# Antibody substitutions against a bacterial DUF1330 protein

This site on a bacterial DUF1330 domain-containing protein poses two chemical problems at once. Its helices and strands mix nonpolar surface with long basic side chains, while an adjoining loop presents carboxylates and backbone groups. An antibody Fv has to cover the nonpolar parts without leaving polar groups stripped of water and unpaired.

Target sequence: MTAHVSVQIRIKDRAKLKEYASQAPATVAAHGGRFIVRGNVTEVLSGNADLDVVAMIEFPDAETARRWYNSAEYQALIPIREQGADMVFALVEMP

Starting Fv: VH: QVQLVQSGAEVKKPGSSVKVSCKASGGTFSSWQISWVRQAPGQGLEYLGWIRPYRGRTKYNEKFKGRVTITADKSTSTAYMELSSLRSEDTAVYYCARLIYYGGDDDYRAYWGQGTMVTVSS VL: DVVMTQSPLSLPVTLGQPASISCRSSQSEESGFIVAEYYWFQQRPGQSPRRLIYKASNRDSGVPDRFSGSGSGTDFTLKISRVEAEDVGVYYCMQLLVGEYTFGQGTKLEIK

Computed backbone of the complex, before any changes:
């Protein structure tokens, strides 16, 4: 049963976000994740979110997604991530 | 039809400030992203920053982030760019533009103002 | 800092012949968490710029089909299949990355 992690991104610091983005995708791939959706926000249709990028990461299952997020290699990137952007991560299990 | 109409040409002395206006007609200004771009004589295009009027969020090119202030007045559908501590190398045509669609209507086109010549001389 | 490099900077073309302008980004543009977009603008003499191509390969409304954009990674190309007199002007590529715009230095297209 596959799992998906949605990521909503509001950019704060371009250089810091680039530093995070140069390293974080490799941690996703190391745990069998892959980006299935990524795009600059074309329009916020409803709500008060001021978003810049939306991404979706597919993992084999939710346990794997949790291991990735909690892994030492990913966790080490969170300080630079927080300097670069505000991100909301949500985990969803697919039937 | 969407138009971006800018204020007229300005002649300024070094060390002063200039504020250029950009009035939108047609469309849904408050939901747009309005960018400012300049072009010195005989030179290419240089990005200054943008504003999303809905909440007033801005981003600036770091080269100018201490001298440029971008604001918007939703009630008049007008964006403003103020450049302070003017130098002779700030002599340029200043454009407002909707370079990308961010939302609010079904019109995905880009739009440019006519440009405002700012001349900095003593 | 991203640098967008255009080639050539000056492009004399015979009417009716094809023209090609390349654009290269100095930095890798995409990861899973960021997306780069690429645009082409035309500035005719004495006029404001206008957008020709958005997101690398999509023509804007009202742009003649003799204009096309292509490319991937850091290398992008604007092509004009048959140059017309009205195509005279300066062409700029632009990258949008992490909320920042970076223009190339421009390519001046002239009829020889």
């Amino acid at each position: 049963m596959t799992a998906h992690v949605s990521v909503q991104i509001r950019i704060k610091d371009r250089a810091k976000l680039k530093e995070y983005a140069s390293q974080a995708p490799a941690t996703v791939a190391a745990h069998g994740g892959r980006f299935i959706v990524r795009g600059n926000v074309t329009e916020v249709l409803s709500g008060n979110a001021d978003l810049d990028v939306v991404a979706m990461i597919e993992f084999p299952d939710a346990e794997t997604a949790r291991r990735w997020y909690n892994s030492a290699e990913y966790q080490a990137l969170i300080p630079i991530r927080e300097q670069g952007a505000d991100m909301v991560f949500a985990l969803v299990e697919m039937p | 039809q969407v138009q971006l109409v800018q204020s007229g040409a300005e002649v300024k002395k070094p060390g002063s400030s200039v504020k250029v206006s950009c009035k939108a007609s047609g469309g849904t200004f408050s939901s747009w992203q309005i960018s400012w771009v300049r072009q010195a004589p005989g030179q290419g295009l240089e990005y200054l920053g943008w504003i999303r009027p809905y909440r007033g969020r801005t981003k600036y090119n770091e080269k100018f982030k201490g001298r440029v202030t971008i604001t918007a007045d939703k009630s008049t559908s007008t964006a403003y760019m103020e450049l302070s501590s003017l130098r002779s190398e700030d002599t340029a045509v200043y454009y407002c533009a909707r370079l990308i669609y961010y939302g609010g209507d079904d019109d995905y086109r880009a739009y440019w103002g006519q440009g405002t010549m700012v001349t900095v001389s003593s | 800092d991203v640098v967008m490099t255009q080639s050539p900077l000056s492009l004399p073309v015979t009417l009716g012949q094809p023209a090609s302008i390349s654009c290269r980004s100095s930095q890798s543009e995409e990861s899973g968490f960021i997306v780069a977009e690429y645009y082409w603008f035309q500035q005719r003499p004495g006029q404001s710029p206008r957008r020709l191509i958005y997101k690398a390969s999509n023509r804007d409304s009202g742009v003649p089909d003799r204009f096309s954009g292509s490319g991937s990674g850091t290398d992008f190309t604007l092509k004009i299949s048959r140059v017309e007199a009205e195509d005279v002007g300066v062409y700029y590529c632009m990258q949008l990355l992490v909320g920042e715009y970076t223009f190339g230095q421009g390519t001046k297209l002239e009829i020889k």

Every structure and change in binding described here is computed, with nothing measured. Antibody residues carry H: or L: for the heavy or light chain, and target residues have no prefix. Numbering is sequential along each chain. Each trial is compared with the baseline, the best design so far.

## The light chain along the helices and Asn40

Trial 1 makes L:V98I, enlarging a valine that rests against Arg14 and Leu17. Predicted affinity is essentially unchanged, so the baseline stays. Isoleucine keeps Arg14 and reaches Ile11 but gives up Leu17, probably an even exchange of nonpolar contact.

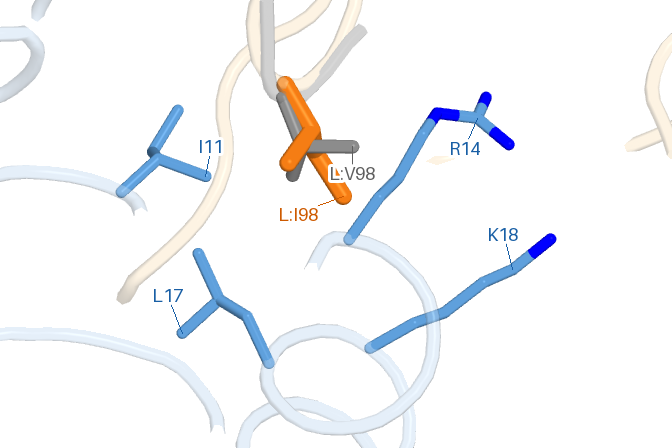
L:V98I beside Ile11, Arg14, Leu17 and Lys18, with the old side chain gray, the new one orange and target residues blue. These views use one predicted model apiece and draw its polar contacts as dashes; the text counts only contacts that most of the models share.

In trial 2, L:Q27A removes a glutamine that hydrogen-bonds to Lys18. Predicted binding holds steady, and the substitution is not kept. Alanine makes no lasting contact, which suggests the bond is worth little, perhaps because water replaces it easily.

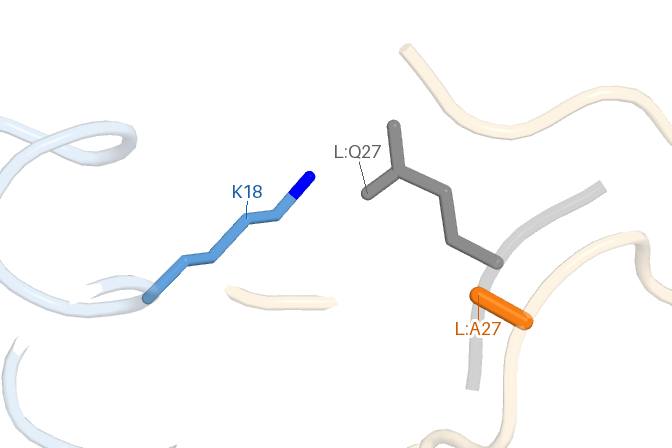
L:Q27A beside Lys18.

Trial 3 tests L:Q95Y, at a glutamine with no stable hold on the target. The prediction hardly moves, and glutamine stays. Tyrosine finds no partner either, and a new hydrogen bond from H:Lys59 to the Ile11 backbone brings no evident benefit.

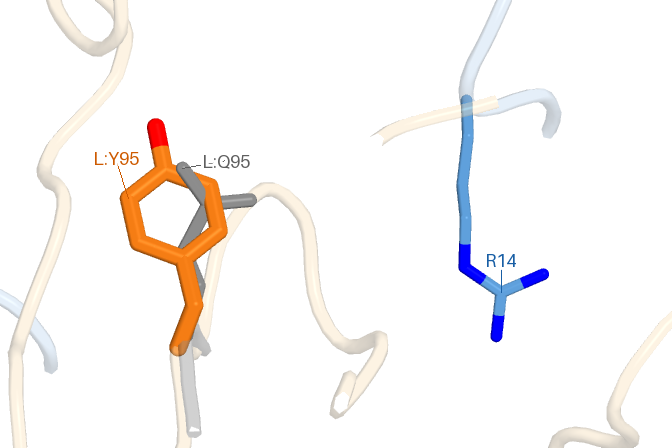
L:Q95Y shown with Arg14.

Trial 4 pairs L:E30D with L:I34G. The glutamate only grazes Arg38, while the isoleucine lies against Leu17 and Ala21. The pair is predicted to weaken binding and is dropped. The variant cannot be placed reliably on the target, and this trial alone cannot apportion the loss.

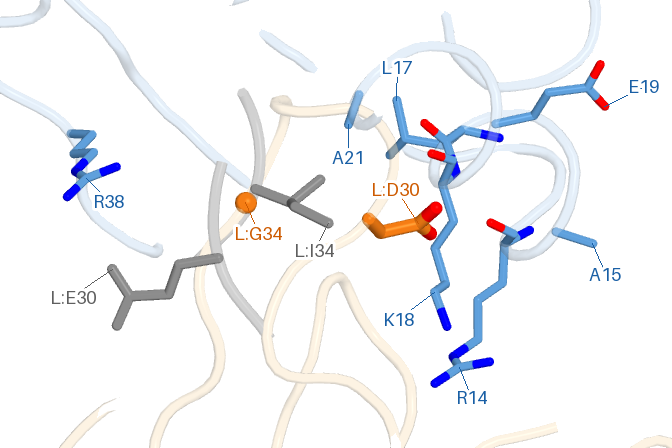
L:I34G and L:E30D laid onto the earlier design's pose, with target residues including Leu17, Ala21 and Arg38.

Trial 5 makes L:I34G alone, removing the same side chain from Leu17 and Ala21. Predicted affinity falls, so isoleucine stays. The binding geometry is again uncertain, but this substitution suffices for a loss, probably because glycine both removes nonpolar cover and loosens CDR-L1.

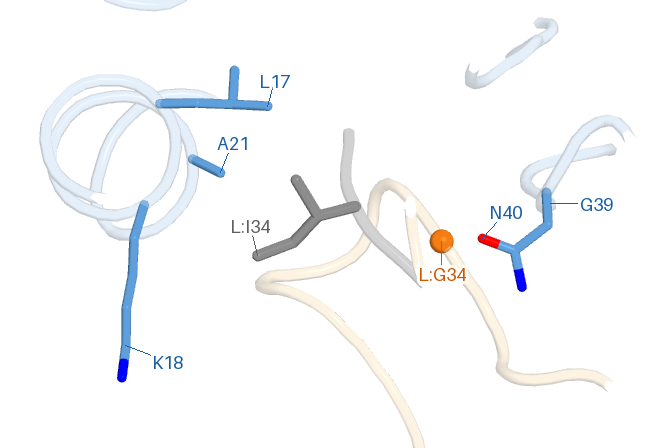
L:I34G with Leu17, Lys18, Ala21, Gly39 and Asn40.

In trial 6, L:F33L replaces a ring nestled among Val7, Tyr20, Ala24, Pro25 and Phe35. It is predicted to diminish binding and is set aside. No dependable model of the complex emerges, though leucine plausibly fills this hydrophobic pocket less well than a broad aromatic ring.

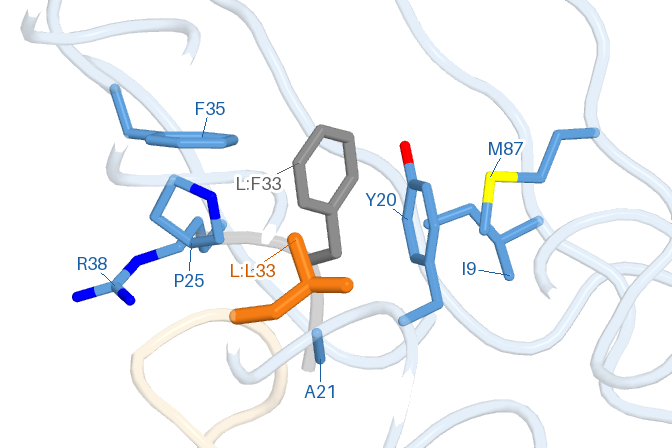
L:F33L among target residues including Tyr20, Pro25 and Phe35.

Trial 7, L:E37T, changes a glutamate that leans on Asn40 and hydrogen-bonds to it. Predicted affinity falls, leaving the baseline as it is. The new contacts are too uncertain to read, but threonine may be too short to reach the asparagine.

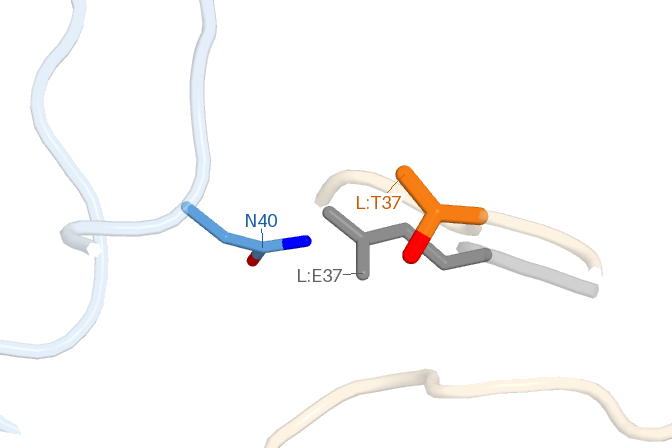
L:E37T beside Asn40.

Trial 8 combines L:V35Q and L:L97D. The valine runs along Arg38, Gly39 and Asn40, bonding to Asn40 through its backbone, and the leucine touches Lys18. Together they are predicted to weaken binding, and neither is kept. The pose is unresolved. Burying polar groups in place of hydrocarbon could be costly at either position.

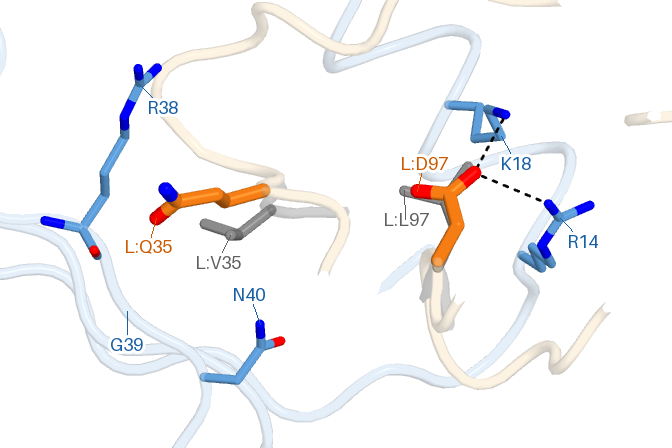
L:V35Q and L:L97D with Arg14, Lys18, Arg38, Gly39 and Asn40.

## CDR-L3 and CDR-H3

Trial 9 makes H:G103A, where glycine brushes Thr42 and Glu43, and L:V98M, where valine meets Arg14 and Leu17. Predicted affinity rises sharply, and both enter the baseline. Methionine spans Ile11, Arg14, Leu17 and Lys18, while alanine has no steady contact. Elsewhere H:Ser31 gains a hydrogen bond to Glu43 as H:Tyr101 loses one, and H:Tyr54 meets Val44. Methionine's flexible reach, covering what valine and isoleucine each cover only partly, is an attractive explanation, but alanine could also contribute by reshaping CDR-H3.

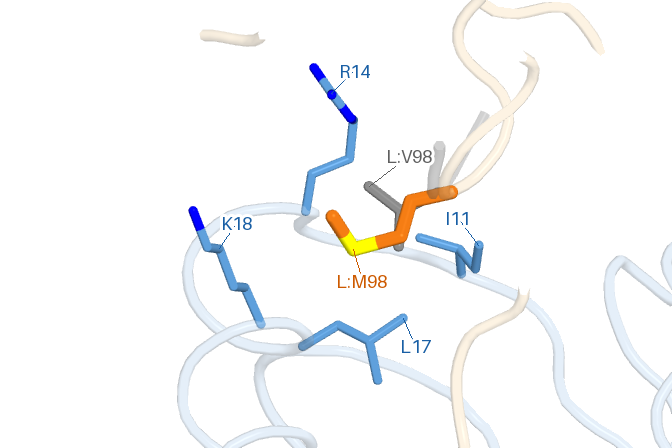
L:V98M with Ile11, Arg14, Leu17 and Lys18.

In trial 10, L:L96Y replaces a leucine lying against Asn40. This is predicted to strengthen binding and is carried forward. Tyrosine touches the same residue, and L:Val35 regains a contact with Gly39 lost in the previous trial. The ring may help seat the neighboring loop, although the contacts explain little.

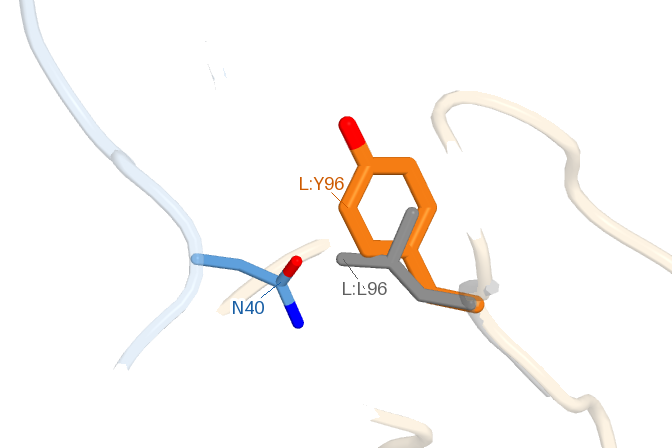
L:L96Y beside Asn40.

## The acidic loop and the helical face

Trial 11 joins H:R55F with H:Y101G. In the baseline the arginine rests on Asn48, and the tyrosine only skims Thr42. The pair is predicted to boost binding, and both join the baseline. Phenylalanine spreads over Val44, Asn48, Ala49 and Asp50, and glycine makes no stable contact. H:Arg57 lets go of Arg10 and the backbones of Ile11 and Asp50. Broader cover by the ring may outweigh those losses, though its share cannot be separated from that of removing the tyrosine.

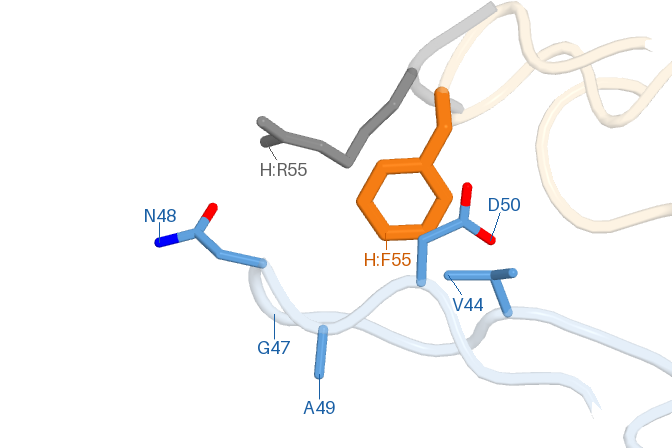
H:R55F with Val44, Gly47, Asn48, Ala49 and Asp50.

Trial 12 introduces H:S31H and H:R52H. The serine hydrogen-bonds to Glu43 and pairs backbone to backbone with Val44. The arginine forms salt bridges with Asp50 and Asp52 and bonds to the backbones of Val41 and Leu51. Predicted affinity falls steeply, and the baseline stands. H:His31 merely touches Glu43, and H:His52 touches Val44, with all those polar bonds gone. Histidine, shorter and mostly neutral, probably cannot replace arginine here, but both positions lose interactions.

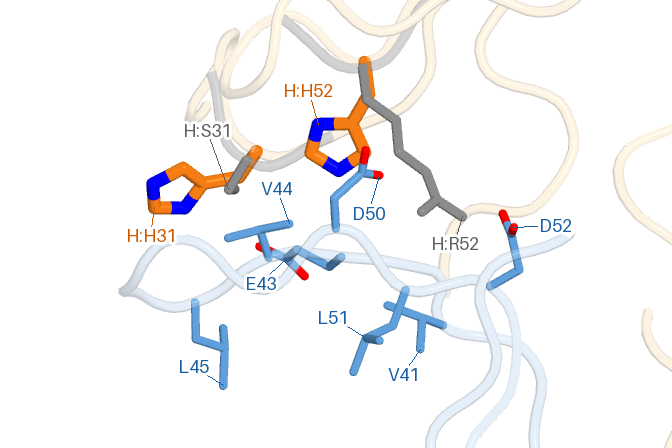
H:S31H and H:R52H with target residues including Glu43, Val44, Asp50 and Asp52.

Trial 13 couples H:Y54F with L:F33L. The tyrosine lies on Val44 and Ser46 and bonds to the Gly47 backbone, while the phenylalanine's pocket now also includes Val28, Ile57 and Phe89. The combination is predicted to diminish binding and is dropped. H:Phe54 keeps the packing but loses the hydrogen bond. L:Leu33 touches Ile9, Tyr20, Ala21 and Phe35, leaving much of the pocket uncontacted. That agrees with trial 6, though the missing hydroxyl may add to the cost.

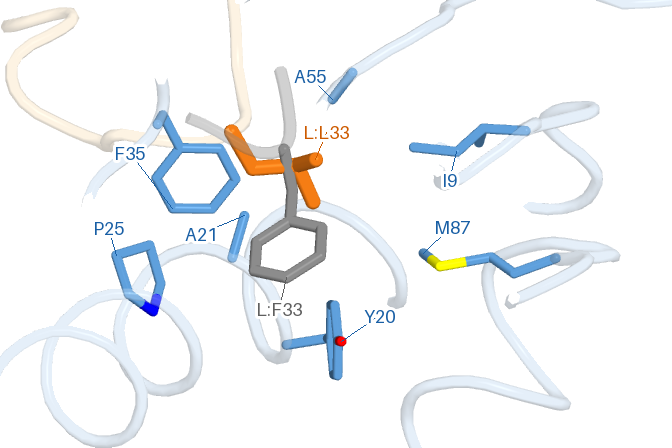
L:F33L among target residues including Ile9, Tyr20, Ala21 and Phe35.

In trial 14, H:R52K alters the arginine bridging Asp50 and Asp52, and L:M98N alters the methionine spanning Ile11, Arg14, Leu17 and Lys18. Predicted affinity falls, and neither is retained. Lysine holds Asp52 and the Leu51 backbone but misses Asp50 and Val41. Asparagine touches only Arg14 and seems too short and polar for this patch. Either loss could matter.

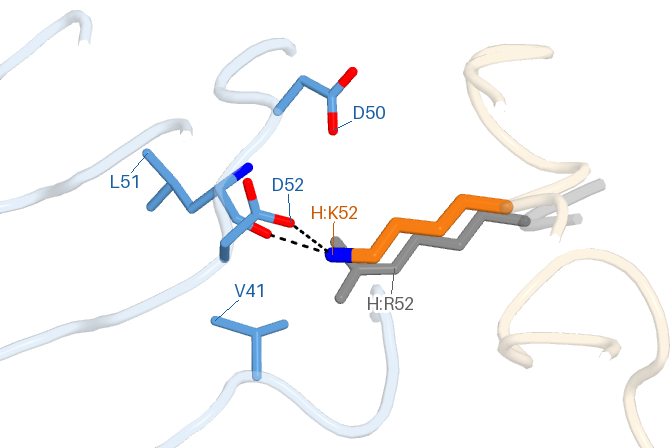
H:R52K with Val41, Asp50, Leu51 and Asp52.

Trial 15 makes H:S31Y, at the serine bonded to Glu43 and Val44, and H:F55V, at the ring covering Val44 and Asn48 through Asp50. These are predicted to weaken binding, so the baseline stays. Tyrosine lies against Glu43 and Leu45 and keeps the backbone pairing, but loses the hydrogen bond to Glu43. Valine reaches only Asp50, and H:Tyr54 loses its bond to Gly47. A looser hold along the loop is the likely shared cause.

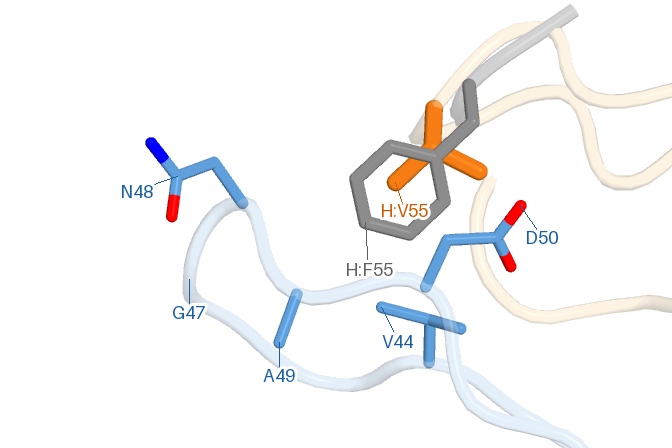
H:F55V with Val44, Gly47, Asn48, Ala49 and Asp50.

Trial 16 combines H:S31R and H:R52K, changing the serine at Glu43 and the arginine at the two aspartates. Predicted affinity stays about level, and the pair is not adopted. Lysine makes the same reduced set of bonds as in trial 14. H:Arg31 forms a salt bridge with Glu43, lies along Val44 and Leu45, and preserves the backbone pairing. The new charge pair may offset a loss, or lysine may simply cost little.

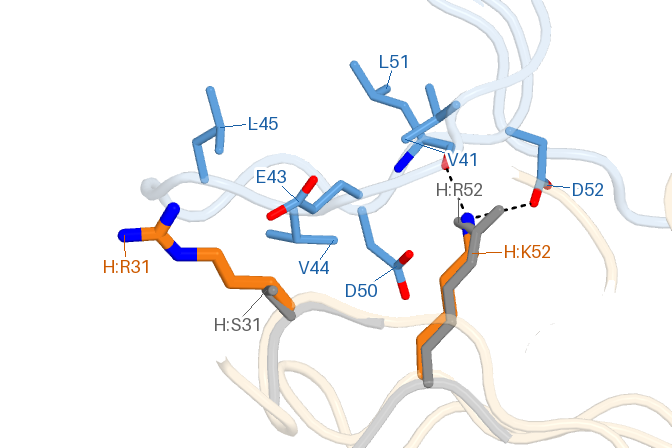
H:S31R and H:R52K with target residues including Glu43, Leu45, Asp50 and Asp52.

Trial 17 pairs H:R52N, at that same aspartate-bound arginine, with L:G32M, at a glycine lightly touching Pro25, Phe35, Arg38 and Ala55. The pair is predicted to weaken binding greatly and is discarded. Asparagine only brushes Val44 and Asp50, with no salt bridges. Methionine settles against Tyr20, Ala24, Pro25 and Phe35, while L:Phe33 loses Ala24 and Pro25. Both the missing charge and competition for the pocket may contribute.

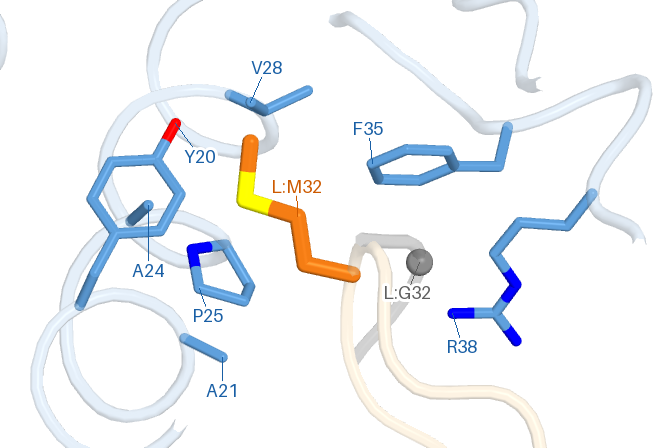
L:G32M among target residues including Tyr20, Ala24, Pro25 and Phe35.

## The whole interface

The best design in the series is the baseline from trial 11, carrying H:R55F, H:Y101G, H:G103A, L:L96Y and L:V98M. Its predicted affinity is far above that of the start, and its interface is modelled with confidence.

Final Fv: VH: QVQLVQSGAEVKKPGSSVKVSCKASGGTFSSWQISWVRQAPGQGLEYLGWIRPYFGRTKYNEKFKGRVTITADKSTSTAYMELSSLRSEDTAVYYCARLIGYAGDDDYRAYWGQGTMVTVSS VL: DVVMTQSPLSLPVTLGQPASISCRSSQSEESGFIVAEYYWFQQRPGQSPRRLIYKASNRDSGVPDRFSGSGSGTDFTLKISRVEAEDVGVYYCMQYLMGEYTFGQGTKLEIK

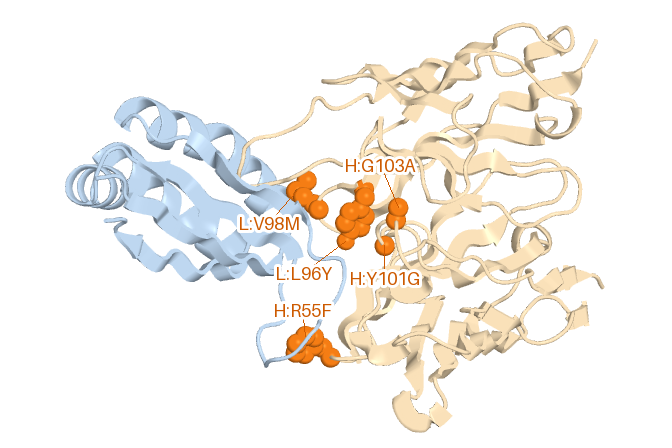
The final complex, with the target pale blue, the antibody pale orange and side chains that differ from the start as orange spheres.

On the helical side, the predictions favor nonpolar side chains with enough reach: aromatic L:Phe33 in the pocket by Tyr20 and Phe35, L:Ile34 over Leu17 and Ala21, and flexible L:Met98 between Ile11 and Lys18. Around Asn40 they favor compact L:Val35, hydrogen-bonding L:Glu37 and the ring of L:Tyr96.

Along the acidic loop, they favor a positive charge at H:52 facing Asp50 and Asp52, with arginine making the fullest network, and aromatic cover from H:Tyr54 and H:Phe55. At H:31 they favor a side chain that bonds to Glu43. These heavy-chain preferences, like those for L:Met98 and L:Val35, rest on paired substitutions and are less certain.

The predictions argue against shrinking L:Phe33, L:Ile34 or L:Glu37 and, more tentatively, against crowding the pocket from L:32, putting polar groups on the light chain's nonpolar contacts, or removing the charge at H:52.